Mutations in a minibinder against a response regulatory domain-containing protein from Pseudonocardiaceae

Target sequence: MRILLTEATFDESREIAAALRDLGCRVSPCHVRSGVCRALAPGGTCPLDEADRPDLAVDVRGAEPGLTAREFGVVCALRKRVPVVMTTARDTGGPVVPPGFEDRVTACPPEDLFEACRGFLRSRA

Starting design, a 66-residue minibinder: SKAEAKALAKSAVEFIQMIIKHGKLSKKEKRQLRKIIHELRTNDGLTPKDIIAIMEYVIEKFGENQ

Modelled complex:
């Protein structure tokens, strides 16, 4: 299972990314550490432009009222018709879905994301 | 709401500025993007869905390094 990963704030996706990799997912971040889009970084390519596009985009966020600039890979994924899940690494509440995305993304806690990924991987095995 | 649209427009401007700074764009393409930035900053009638549509256009035309 190939996953495109975005995050609202620096490094907040790290533990979720590690958990997804431990399940057997291939996780590709949308941005380098500086926040620059990988397609714009030297020698970089966007995972969405590869022949075998991601199966899923996962956006790790909290209660930010709007999509942050680090998260615009979500818009890229939607344009390429890749499903988007918003989740959170924070203890308080589920992710807040930004205005304009309510009917285009799925929000869930990370436990539900991991269960969905396990189910996907079992069906392919 | 108006506040939600304004917040999204601000984030969209920041993303376009990243494209301008780091993209392999012609002088004409940069001017087009700066005009879009001006629209995002000045058009109080844009809804969140309008802004998302604008950004889908920007990503299609400029973000894939055609």

The site on the target combines the helical residues F72, V75, C76, R79 and K80 with loops carrying V36, C37, A39 and L40; P65, L67, T68 and A69; and P99, G100, F101, D103 and R104. It thus offers both nonpolar surface and charged side chains. All structures and binding changes described here are computational predictions, not experimental observations.

Each mutant is made from, and compared with, the best binder so far, called the working design. Mutations are carried forward only where stated. The starting design, which has no reliably predicted binding pose, is the first working design.

I59Y with N65I is disfavored by the calculation. The mutations put an aromatic ring in helix 3 and a nonpolar side chain in the following loop. Neither design docks convincingly, so contacts cannot explain the difference.

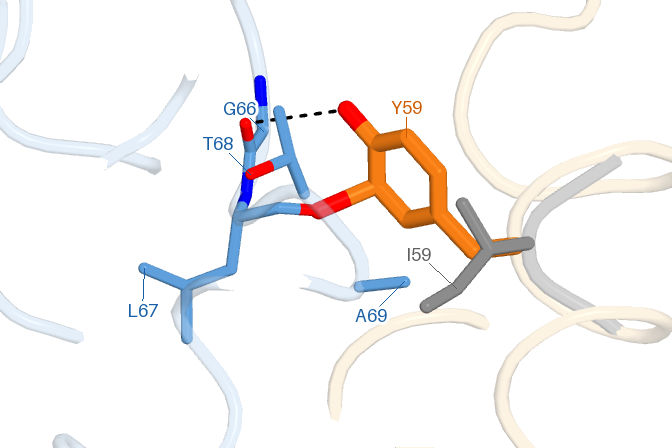
I59Y with target G66, L67, T68 and A69, the old binder laid onto the new pose (old side chain gray, new orange, target residues blue). Dashes in these pictures mark polar contacts in a single prediction; the discussion ignores those that don't recur across predictions.

For P48Q with E56S, predicted binding is weaker. Helix 3 loses a rigid proline and a negative charge, but the binder's placement remains uncertain and the cause is unresolved.

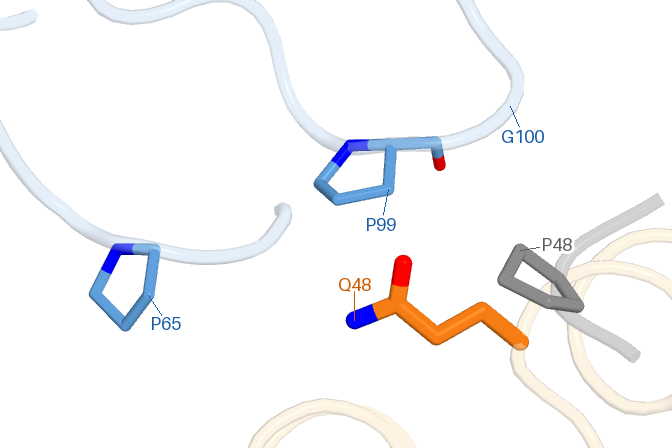
P48Q with target P65, P99 and G100.

E4D with A12S improves predicted binding, and this mutant becomes the working design. The binder now has a defined pose, in which helix 1 sets D4 against target P99 and S12 against target F72. One mutation shortens an acidic side chain and the other adds a hydroxyl to a small one. Either could improve the fit, and their effects are not separated.

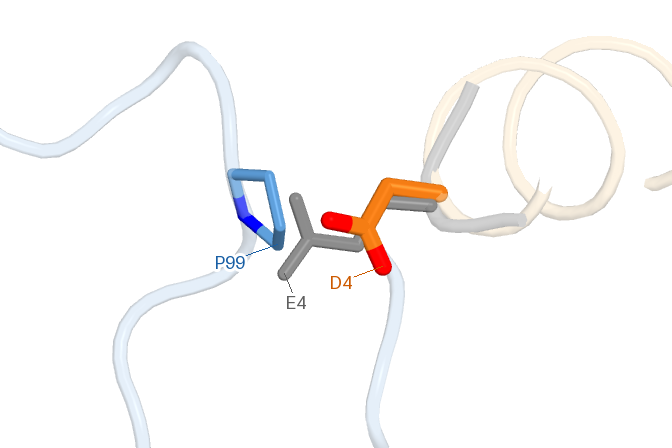
E4D with target P99.

S12Y with E64Y is computed to be strongly unfavorable. In the working design, S12 lies against target F72, while loop residue E64 forms salt bridges with target R79 and K80 despite the nearby like charge of target D49. The mutant has no dependable pose. Crowding at position 12 or loss of the salt bridges may outweigh any relief from repulsion.

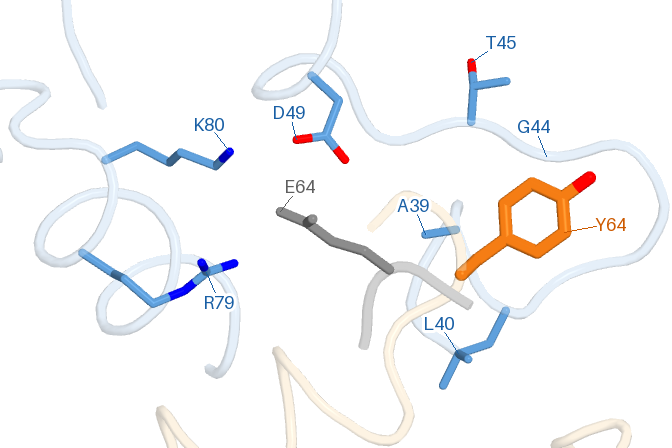
E64Y with target L40, D49, R79 and K80.

With S11D and F15I, predicted binding is much weaker. In helix 1, S11 hydrogen bonds to the backbone of target L67 and touches target T68 and F72, and F15 also rests on that ring. Aspartate lacks serine's hydroxyl donor and isoleucine has no aromatic face, either of which could explain why the mutant cannot be placed reliably.

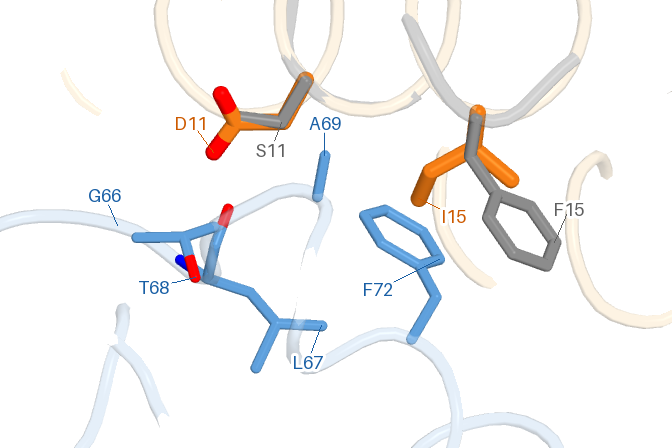
S11D and F15I laid onto the earlier design's pose, with target L67, T68 and F72.

D4Y with H22E is expected to hurt considerably. At opposite ends of helix 1, D4 meets target P99 and H22 lies on target V36 and L40. The mutant's docking is uncertain, perhaps because tyrosine is too bulky or because a carboxylate is costly to bury against nonpolar side chains.

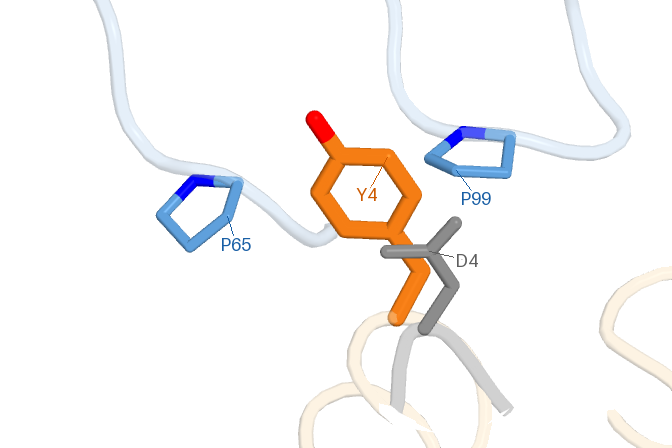
D4Y with target P65 and P99.

I59D greatly reduces predicted binding. I59 sits against V75, C76 and R79 on the target helix, and this mutation alone leaves the binder without a clear pose. The position probably needs a hydrophobic side chain, since aspartate covers less surface and must shed water to enter the interface.

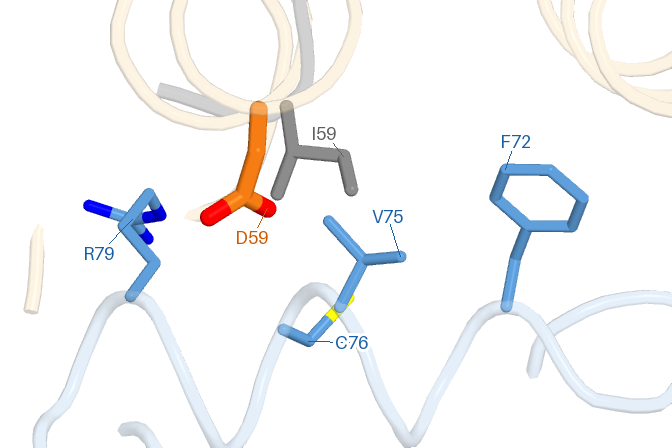
I59D laid onto the earlier design's pose, with target F72, V75, C76 and R79.

H22R with I59V is computed to be unfavorable. The contacts of H22 with target V36 and L40, and of I59 with the target helix, give way to an uncertain pose. Valine remains hydrophobic but may underfill its space, while arginine brings charge to a nonpolar patch.

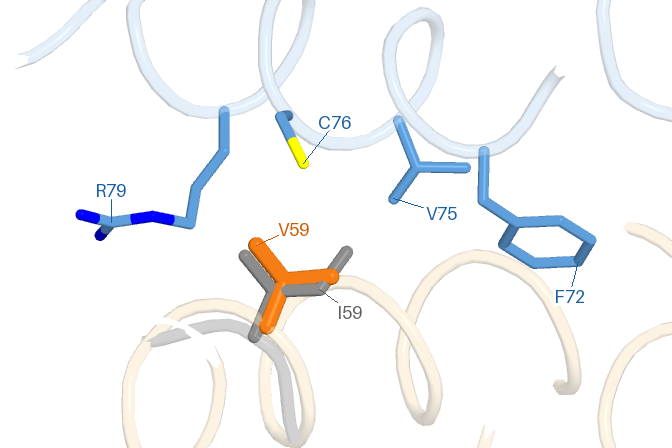
I59V with target F72, V75, C76 and R79.

Predicted binding is reduced for E14M with H22L. The pose survives: M14 only grazes target A69, as E14 does, and L22 takes over the contacts of H22 with target V36 and L40. These similar contacts do not explain the decline, but extra hydrophobicity in helix 1 is evidently no guarantee of a predicted gain.

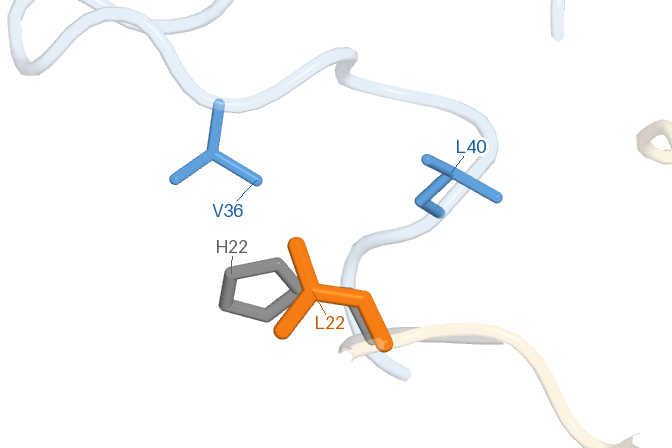
H22L with target V36 and L40.

I52F is strongly disfavored by the calculation. I52, in helix 3, fits against target G100 and F101, whereas the mutant has no well-defined placement. Both side chains are nonpolar, so the likely problem is shape, with the larger, flat ring fitting poorly against this loop.

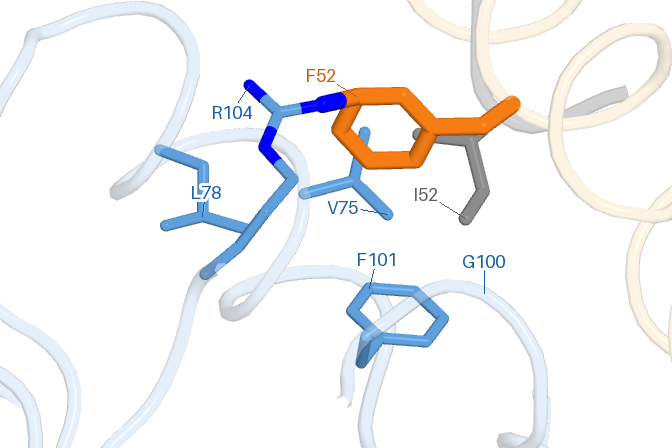
I52F with target V75, L78, G100, F101 and R104.

E56A with E60R makes predicted binding far weaker. Both helix 3 glutamates lie against target R79, and E56 forms a salt bridge with target R104. Removing these acids and adding a positive charge beside the target's arginines plausibly accounts for the loss of a reliable pose.

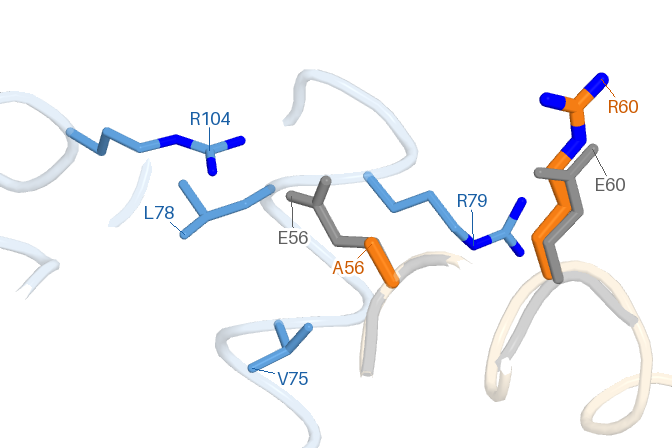
E56A and E60R laid onto the earlier design's pose, with target R79 and R104.

F15I with G23L is expected to hurt substantially. In the working design, F15 contacts target F72, and G23, in the loop after helix 1, only brushes target L40. The mutant does not dock convincingly. Loss of the aromatic contact may be responsible, although leucine could also restrict a turn that relies on glycine's flexibility.

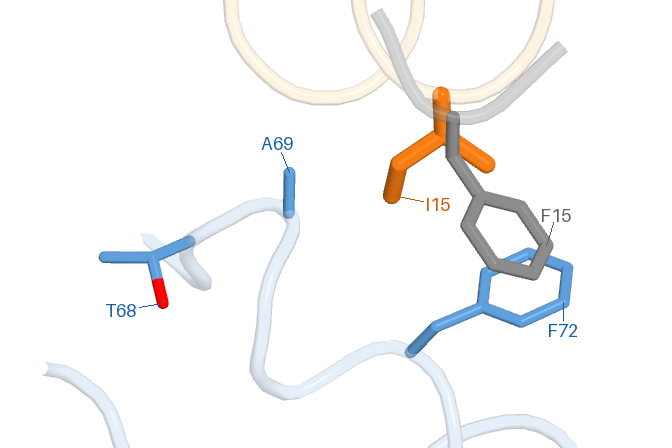
F15I with target T68, A69 and F72.

For S12I with H22S, predicted binding is sharply reduced. The contacts of S12 with target F72 and of H22 with target V36 and L40 have no trustworthy counterparts in the mutant. Isoleucine may crowd position 12, as suggested for tyrosine, and serine at position 22 may be too short to reach the target loop.

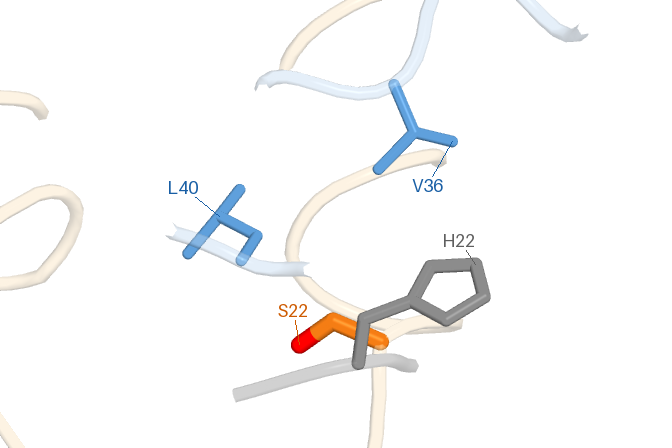
H22S with target V36 and L40.

The calculation strongly disfavors E14F with F15N. E14 makes only glancing contact with target A69, while F15 leans on target F72. The mutations effectively shift the ring one position around the helix, and the pose becomes uncertain. A ring at position 14 apparently cannot stand in for one at position 15.

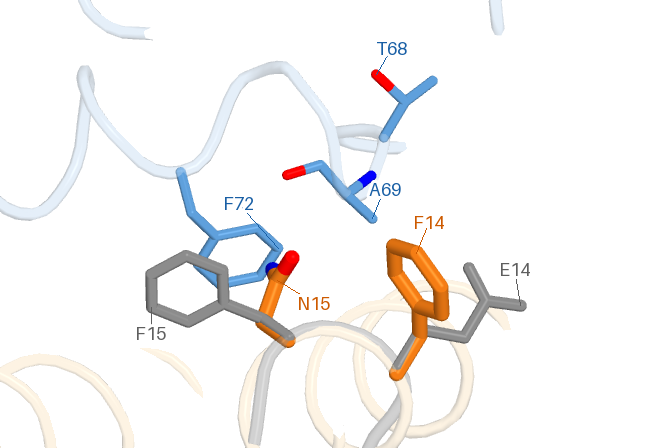
F15N and E14F laid onto the earlier design's pose, with target T68, A69 and F72.

F15Y with M55L is computed to be highly unfavorable. F15 and M55 converge on target F72 from helices 1 and 3. Although both mutations are conservative, no dependable pose remains, suggesting that the fit around this ring is too close for an added hydroxyl, a branched side chain, or the two together.

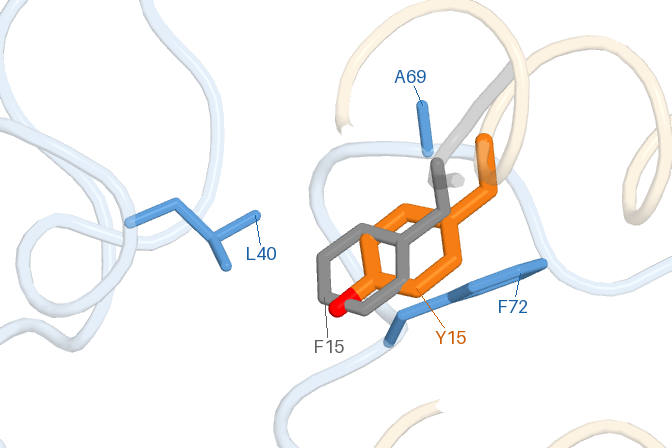
F15Y with target L40, A69 and F72.

With I52K and E56G, predicted binding is much weaker. I52 covers target G100 and F101, and E56 engages target R79 and R104, but the mutant cannot be placed with confidence. Lysine brings positive charge to a nonpolar contact, while glycine removes a salt bridge and may destabilize helix 3.

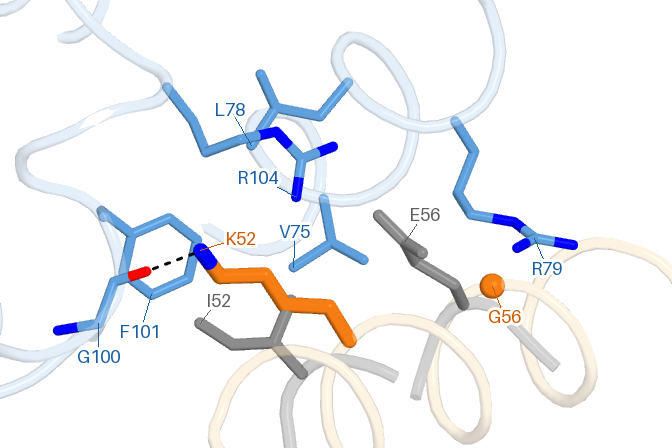
I52K and E56G with target R79, G100, F101 and R104.

G63L greatly improves predicted binding and is carried into the working design. At the end of helix 3, G63 scarcely reaches target A39, whereas L63 nestles against target C37 and L40. Elsewhere, E60 gains a salt bridge with target R79, and Q66 comes to rest on target L40. Leucine probably covers unused nonpolar surface, and its greater helix propensity may also steady this end of the binder.

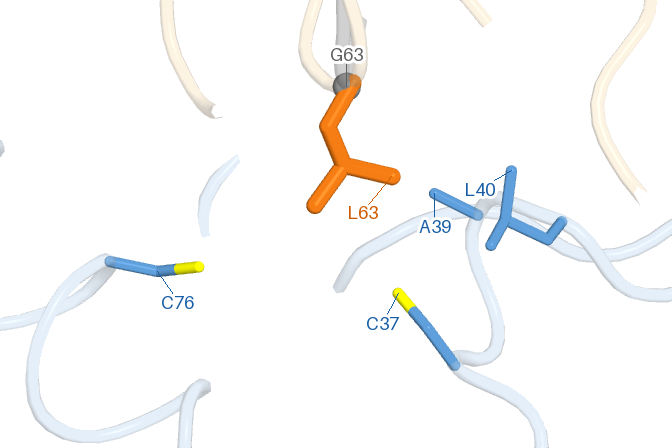
G63L with target C37, A39, L40 and C76.

A7R with G45E is favored by the calculation, and both mutations are kept. A7 in helix 1 has no consistent target contact, but the longer R7 reaches target P65. Loop position 45 makes no persistent contact as either residue. S12 is again seen against target F72, and E14 settles onto target A69. The added reach of R7 may help seat helix 1, although an indirect effect of E45 cannot be excluded.

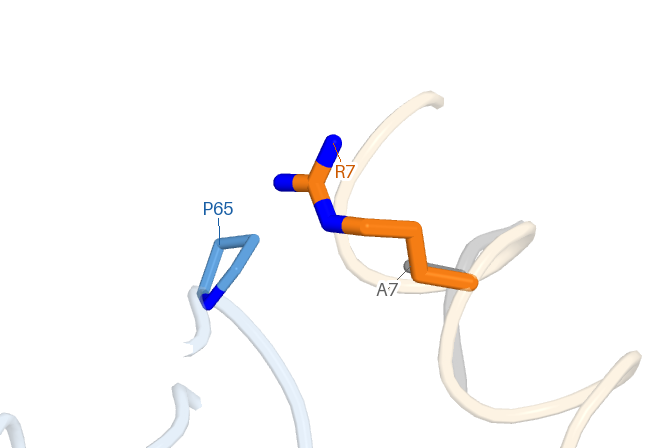
A7R with target P65.

The best design of the series carries E4D, A7R, A12S, G45E and G63L. Its interface is modelled with confidence, and its predicted binding is much stronger than that of the starting design.

Final sequence: SKADAKRLAKSSVEFIQMIIKHGKLSKKEKRQLRKIIHELRTNDELTPKDIIAIMEYVIEKFLENQ

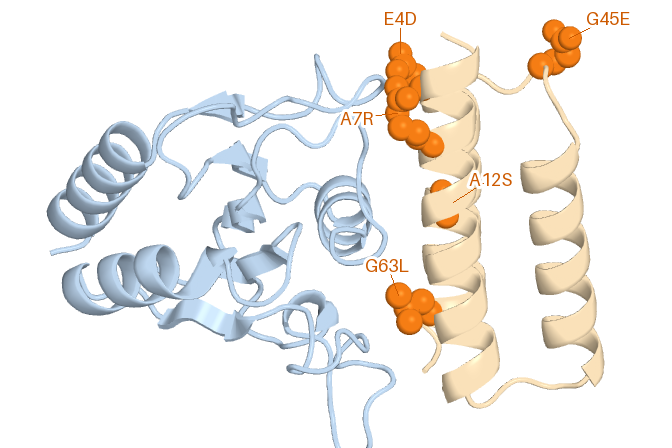
The whole final complex, with the target pale blue, the binder pale orange and side chains that differ from the start as orange spheres.

For this target, the predictions favor closely fitted nonpolar side chains on binder helices 1 and 3, bordered by complementary charges. Single mutations give the clearest evidence: leucine at 63 against target C37 and L40, a hydrophobic residue such as isoleucine at 59 against target V75 and C76, and isoleucine in preference to phenylalanine at 52 against target G100 and F101. Paired mutations suggest surrounding target F72 with F15, M55 and a small residue at 12, keeping S11 for its hydrogen bond to target L67, and retaining H22, which shares target V36 and L40 with the unvaried M18. A long side chain at 7 may add useful contact with target P65.

Among the charges, the modelled interface pairs binder E56 with target R104, binder E60 and E64 with target R79, and the unvaried binder K49 with target D103. The predictions argue against removing or reversing these acidic charges, placing charge at 11, 22, 52 or 59, putting bulky residues at 12, and replacing the phenylalanine at 15.